# Minibinder mutants against a bacterial macro domain-containing protein

The target is a macro domain-containing protein from bacteria.

Target sequence: MSLNFNINSIPAKLLKDDLSAMEVEAFVFYARKDLVLGAGYGTAISTRGGPTIKAELDKIGGAKTSDAVLTKAGELKAKHIIHAIGPEFQEPDLKNKLLNTIENTLKCADENGIKQIAFPLMGTGFYGIPLDVCSSIMIESFTKYLTNSTGIQEIIICANDNREYNAFSNILENKG

Starting binder sequence: SAEMKRYAAGYEQYKKEMLKYVKASDKTLKKALKALGKKLMKELDLTKTQVDGFYNQLEPEFKKYKKQQ

Computed backbone of the complex, before any changes:
Amino acid sequence: MSLNFNINSIPAKLLKDDLSAMEVEAFVFYARKDLVLGAGYGTAISTRGGPTIKAELDKIGGAKTSDAVLTKAGELKAKHIIHAIGPEFQEPDLKNKLLNTIENTLKCADENGIKQIAFPLMGTGFYGIPLDVCSSIMIESFTKYLTNSTGIQEIIICANDNREYNAFSNILENKG
Amino acid sequence: SAEMKRYAAGYEQYKKEMLKYVKASDKTLKKALKALGKKLMKELDLTKTQVDGFYNQLEPEFKKYKKQQ
């Protein structure tokens, strides 16, 4: 199940897949401030990617809300991971902090020559941001960023299940 | 939103349970949190992913608090 579309002339696709297993230049991980990988996708990253990703994160030590930090992806099929420190669900100014997080993630990709980047639905599920809210903010942030000159050539939105896929696709359908 | 309110309610109940068992063994805490998670999924219409996220988010503050006990 997949949907191809464009964001300001940049190819994009929505698909269902295992984000940590994708063969992409980079994928985004919604990270904690302490940069501990934790459970969920974090377990998949550490199990499949091996110890070097954690070792890189430990050298960085921590980050602030809205930061994006880059690591190599160890033994994963991806080449890099962009660890994006998004807001917690109770954090004040949630929308602006998530917009800034995605903007800084895209800047991190551009600054490192990354042309293909895969996103989860940012901040949903584990972190409690509703599906329609995160989907709308993601599309807004991508649209704003990709208006400007960028080296990015493809955005992939990787849904974990049908609920995520349908929520994102509904926003796309209404937009367009 | 209604979804955020249900999520917030589950989060607070989960936090309370973790604090209630702060001096218990890891096994006892894990068992209590598993039981609460099932209850929250049913009563608050939360997904397993949402409930699994509670521990992940609460863990840093909980570990700090546990060391102070």

All structures and binding outcomes here are predictions from modeled target–binder complexes, not measurements.

## Contacts around target F89 and F126

The first mutant combines A8V and Y11K in binder helix 1 with N56W in helix 3. A8 and Y11 both rest against target F89, while N56 hydrogen-bonds to target R32 and Y127 and lies against F126. The mutant is predicted to bind more tightly and becomes the working design.

W56 retains hydrogen bonds to R32 and Y127 and spreads across target R32, V36, G38, A39, F126 and Y127. K11 forms a salt bridge with target E88 and meets Q90, which V8 only grazes. Binder Y7 loses its hydrogen bond to the target F126 backbone. The broad tryptophan ring and the new charge pair are both plausible sources of the gain, but this mutant cannot separate them.

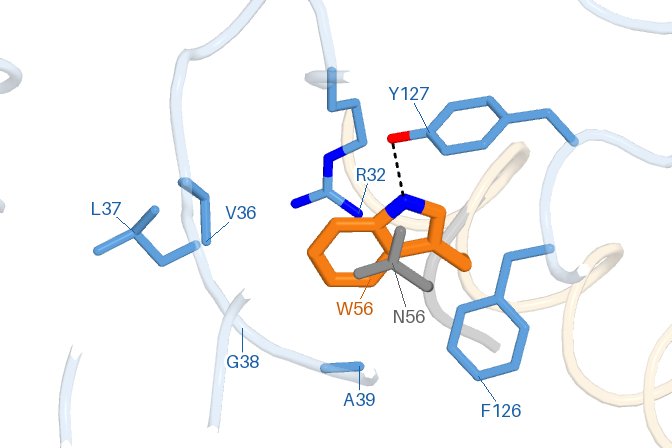
N56W, with the old side chain in gray, the new one in orange and target residues, including R32, V36, F126 and Y127, in blue. These views use one predicted model apiece and draw its polar contacts as dashes; the text counts only contacts that most of the models share.

M4W, D52L and W56D are applied together. In the working design, M4 lies against target F89 and Q90, D52 against F126, and W56 across the patch from R32 to Y127. Predicted affinity is far lower, and the mutant cannot be placed reliably on the target. Aspartate could in principle pair with target R32, but it offers little of tryptophan's nonpolar surface. That loss may matter, as may either accompanying mutation.

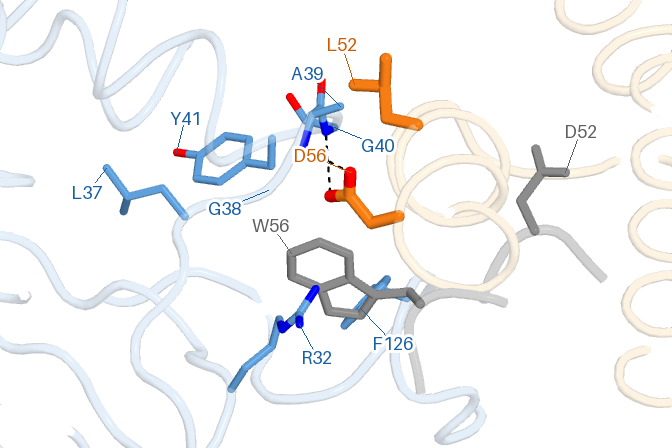
W56D and D52L near target R32, G38, A39 and F126.

## Helix 1 and the target's E88–Q90 loop

Y7E replaces a helix 1 tyrosine that sits against target F89, Q90 and G128. This mutant is a much poorer predicted binder, with no dependable model of its interface. Glutamate probably fails to replace the ring's close fit, and it brings a negative charge near target E88.

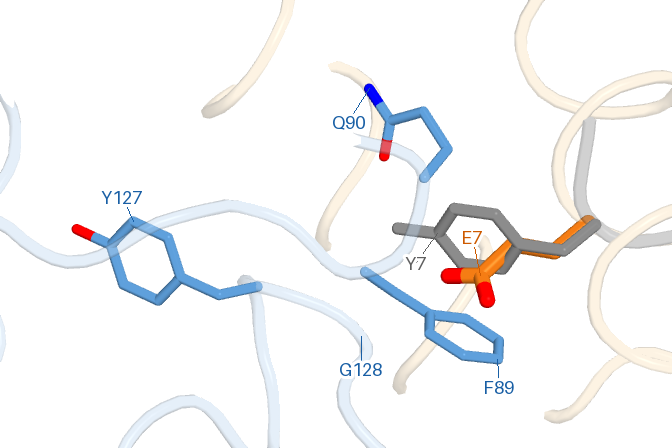
Y7E superimposed on the working design's pose, with target F89, Q90, Y127 and G128.

K11F puts an aromatic ring in place of the lysine that pairs with target E88 and touches Q90. Predicted affinity decreases, so K11 stays. F11 settles against target F89 and Q90, but the salt bridge is gone. The added nonpolar contact appears to be worth less here than a positive charge beside E88.

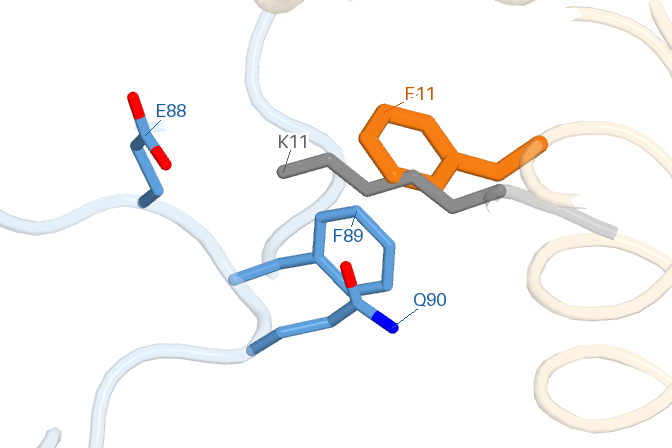
K11F beside target E88, F89 and Q90.

E3I, Y7I and P60A change both contacting helices. E3 only brushes target P130, Y7 covers F89, Q90 and G128, and P60 leans on R32. The combination is predicted to impair binding severely and leaves the binder's position uncertain. Branched isoleucine may be a poor substitute for the flat ring at position 7, although the mutations cannot be judged separately.

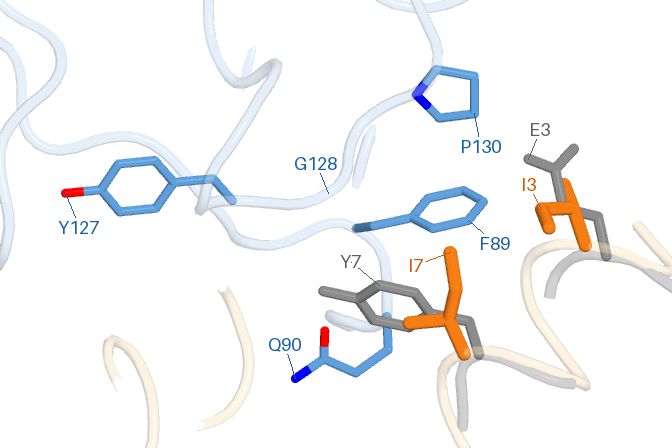
Y7I and E3I overlaid on the working design's pose, near target F89, Q90, G128 and P130.

## Helix 3 and Y7 along the target's R32 and G125–G128 loops

Q57N shortens a helix 3 side chain that touches target E88 and hydrogen-bonds to the F126 backbone. Predicted affinity is higher, and the mutation is carried forward. N57 makes the same contacts as the glutamine, so the visible differences lie in helix 1. Binder Y7 now touches and hydrogen-bonds to target E88, and V8 sits more firmly against Q90, which K11 leaves. The shorter amide may give Y7 room to reach E88 while preserving the backbone bond.

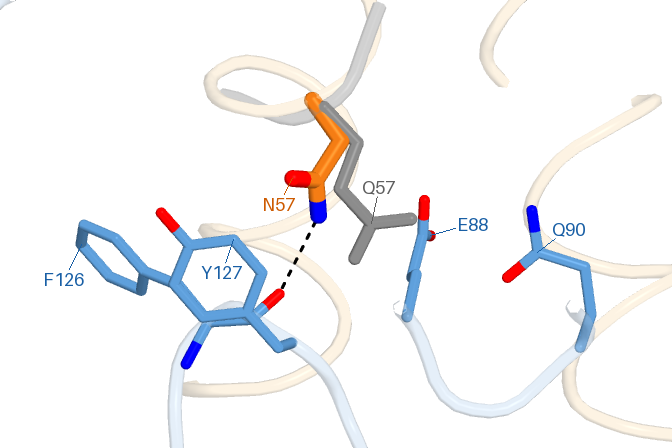
Q57N among target E88, Q90, F126 and Y127.

Y7E is paired with G53Y and P60I. Y7 contacts target E88, F89, Q90 and G128, G53 skims F126, and P60 rests on R32. The mutant is predicted to bind far more weakly, and modeling does not settle on a trustworthy complex. Y7E alone already causes a large predicted loss, so little can be learned about positions 53 and 60.

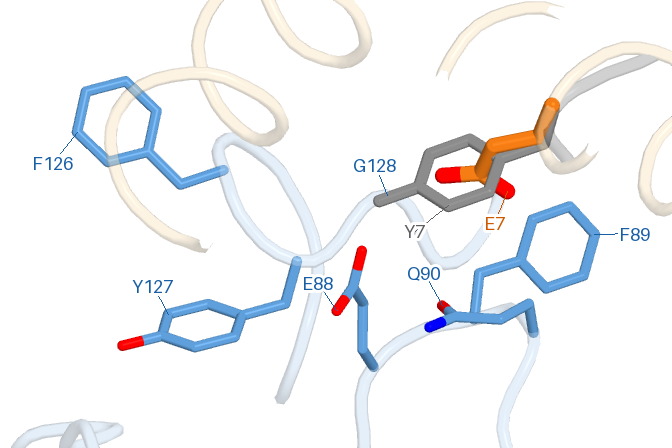
Y7E mapped onto the working design's pose, with target E88, F89, Q90 and G128.

E59W exchanges the helix 3 glutamate that forms a salt bridge with target R32 for a large aromatic residue. Predicted affinity falls sharply, and the binding geometry becomes uncertain. Tryptophan can stack against arginine, but this position seems to suit an opposite charge better. The ring's bulk may also be hard to accommodate.

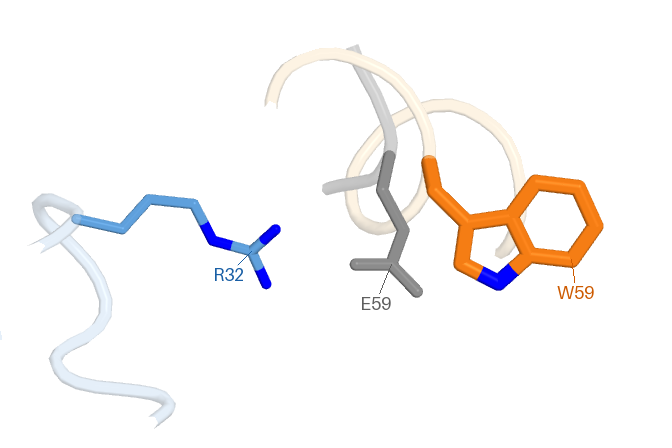
E59W superimposed on the working design's pose, next to target R32.

Y7I, D52E and N57D come as a set. Y7 lies along target E88–Q90 and G128, D52 touches F126, and N57 contacts E88 and bonds to the F126 backbone. The result is a far poorer predicted binder without a reliable placement. Isoleucine cannot make tyrosine's hydrogen bond, and aspartate trades asparagine's hydrogen-bond donor for a negative charge near target E88. Either could contribute, and the effect of D52E is unknown.

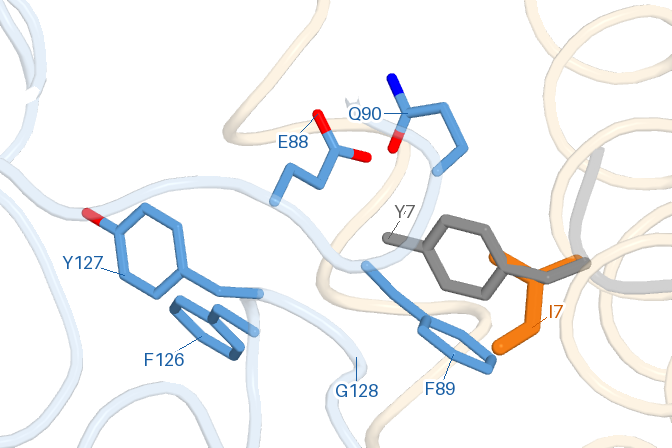
Y7I overlaid on the working design's pose, with target E88, F89, Q90 and G128.

N57K introduces a positive charge where asparagine touches target E88 and bonds to the F126 backbone. It is predicted to impair binding greatly, and no credible interface emerges. Although target E88 offers a possible partner, lysine is probably too long to reproduce the small amide's fit. A complementary charge is apparently not enough at this position.

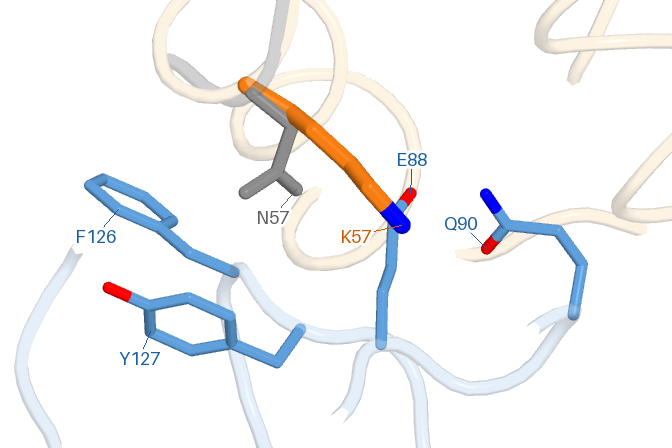
N57K mapped onto the working design's pose, near target E88, Q90, F126 and Y127.

Q50N shortens a helix 3 glutamine that hydrogen-bonds to the backbone of target G128. Predicted affinity increases, and N50 joins the working design. The asparagine gives up that bond and makes only faint contact with target G125 and G128, while binder N57 gains contact with target Y127. Helix 3 may seat a little differently, but the contacts do not clearly explain the gain.

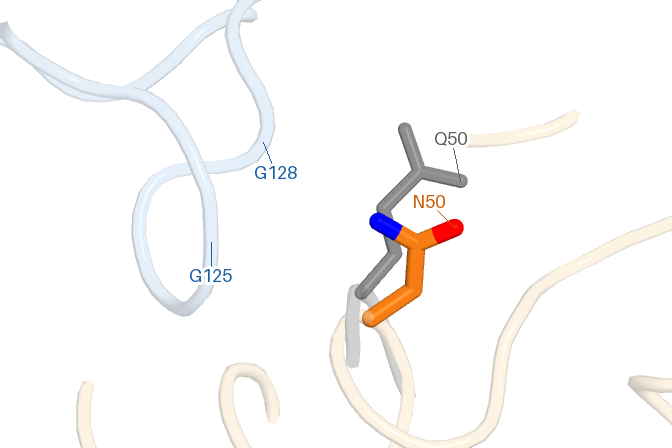
Q50N beside target G125 and G128.

## The interface edge near target F89, G125 and P130

M4E, Y7W and T49D are introduced together. M4 touches target F89, Y7 bonds to E88 and lies against F89, Q90 and G128, and T49 meets G125. Predicted affinity is much lower, with the binder's location left in doubt. Tryptophan keeps position 7 aromatic but is larger and lacks the hydroxyl. The added acids could be equally responsible, so this does not establish that tryptophan alone is unsuitable.

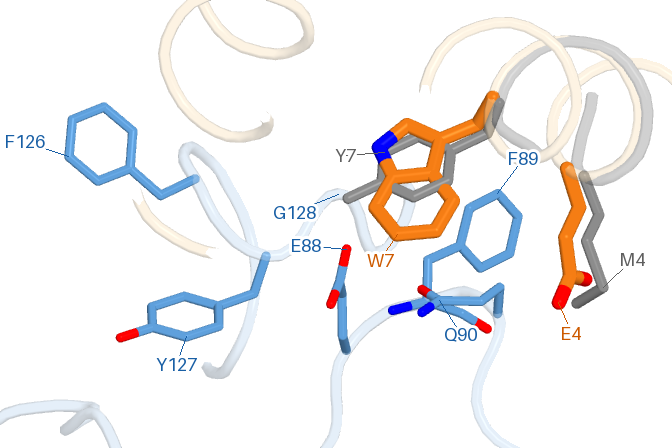
Y7W and M4E superimposed on the working design's pose, with target E88, F89, Q90 and G128.

E3S trims a glutamate near the start of helix 1 that lies against target F89 and P130. Predicted affinity is essentially unchanged, and the working design keeps E3. Serine leaves P130 and only grazes F89, suggesting that these peripheral contacts contribute little.

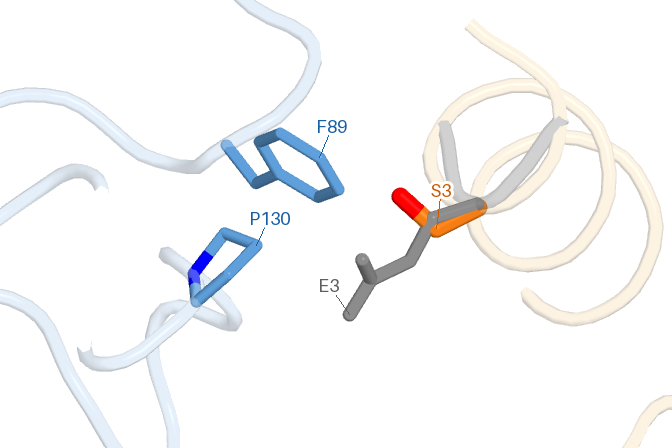
E3S near target F89 and P130.

## Contacts spanning target E88 and the R32–A39 loop

K11Y and W56N restore starting residues, alongside N57G. K11 pairs with target E88, W56 covers R32, V36, G38, A39 and F126 and bonds to Y127, and N57 contacts E88, Y127 and the F126 backbone. This mutant is predicted to bind much more weakly.

Y11 rests on target F89 with no salt bridge, and G57 scarcely reaches F126. N56 touches target R32, G38 and A39 and bonds to the A39 backbone. The binder shifts, and its D45 and T47 meet target R163. These new contacts seem unable to offset the combined losses.

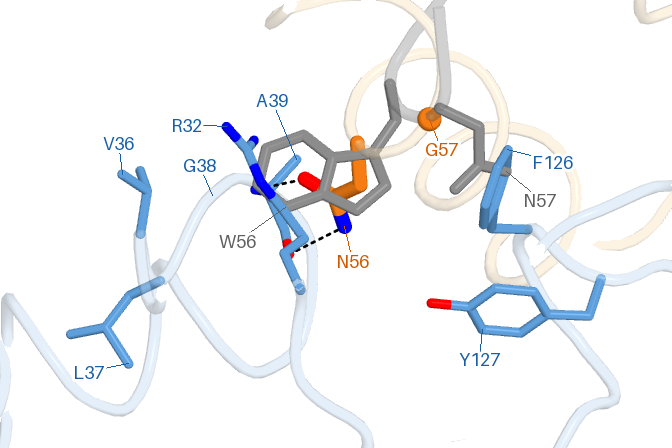
W56N and N57G with target R32, V36, G38, A39, F126 and Y127.

Y7M, K11I and D52S replace the binder's tyrosine and lysine that both engage target E88, plus the aspartate against F126. Predicted affinity drops steeply. M7 still reaches target F89 and G128, I11 touches F89, and S52 makes only slight contact with F126. Neither M7 nor I11 engages target E88, and binder N57 loses it too. Nonpolar contact with F89 probably cannot replace that polar network, though no single mutation is isolated.

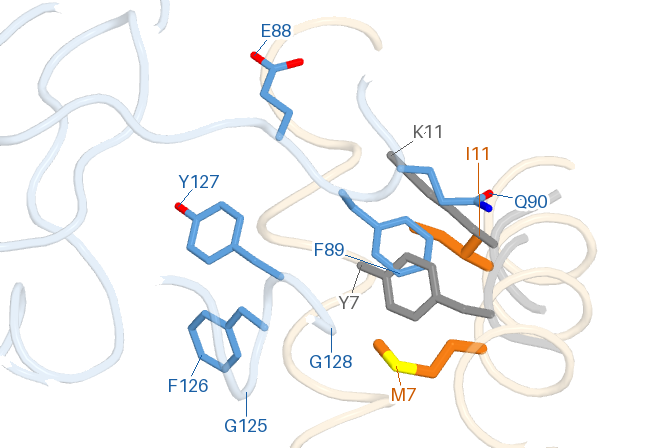
Y7M and K11I near target E88, F89, Q90 and G128.

W56N by itself removes the ring that spans target R32, V36, G38, A39 and F126 and bonds to Y127. The mutant is a much poorer predicted binder. N56 touches target G38, A39 and F126 and bonds to the A39 backbone, but loses R32, V36 and Y127. The binder moves, and its Y7 trades target E88 for backbone bonds to G125 and F126. This single mutation shows that the working design depends on W56, probably because the ring both covers the patch and holds the binder's orientation.

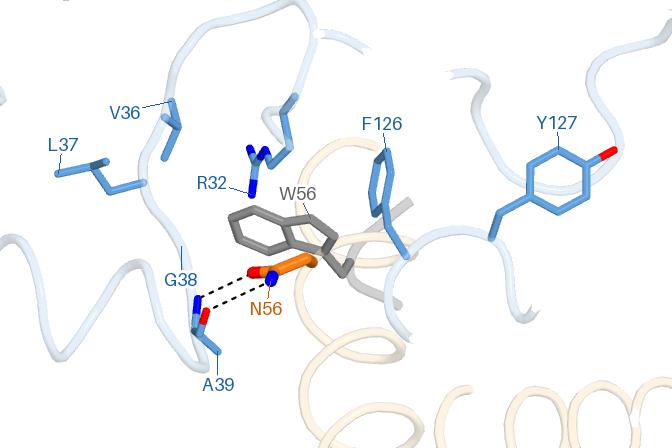
W56N among target R32, V36, G38, A39, F126 and Y127.

## The resulting interface

The best design carries A8V, Y11K, Q50N, N56W and Q57N. It is predicted to bind far more tightly than the starting binder, and its interface is modeled with confidence.

Final binder sequence: SAEMKRYVAGKEQYKKEMLKYVKASDKTLKKALKALGKKLMKELDLTKTNVDGFYWNLEPEFKKYKKQQ

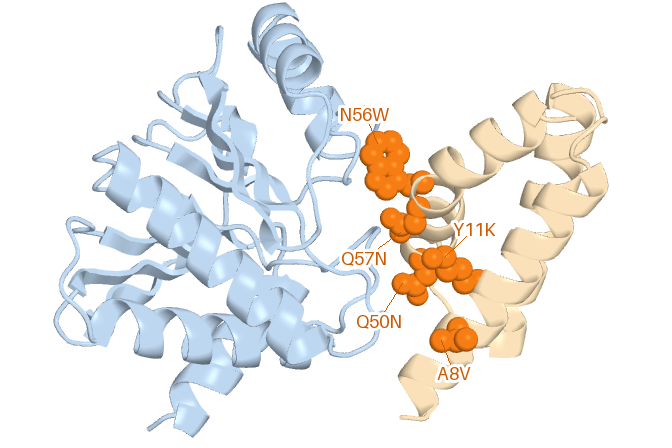
The whole final complex, with the target in pale blue, the binder in pale orange and side chains that differ from the start as orange spheres.

The predictions favor aromatic residues at binder positions 7 and 56, supported by well-placed polar groups. Position 56 suits tryptophan, which covers the target surface from R32, V36, G38 and A39 to F126 and bonds to Y127. Position 7 suits tyrosine, with its ring against target F89, Q90 and G128 and its hydroxyl available to E88. Every mutant that replaces Y7 is a much poorer predicted binder, although only glutamate is tested alone.

Around these, the models prefer lysine at binder position 11 for target E88, glutamate at 59 for target R32, and a short neutral amide at 57 for the target F126 backbone. Asparagine is also preferred to glutamine at 50, for unclear reasons, while position 3 tolerates serine. The predictions argue against a small polar residue at 56, an acid at 7, a long cation at 57, or trading either salt bridge for an aromatic ring.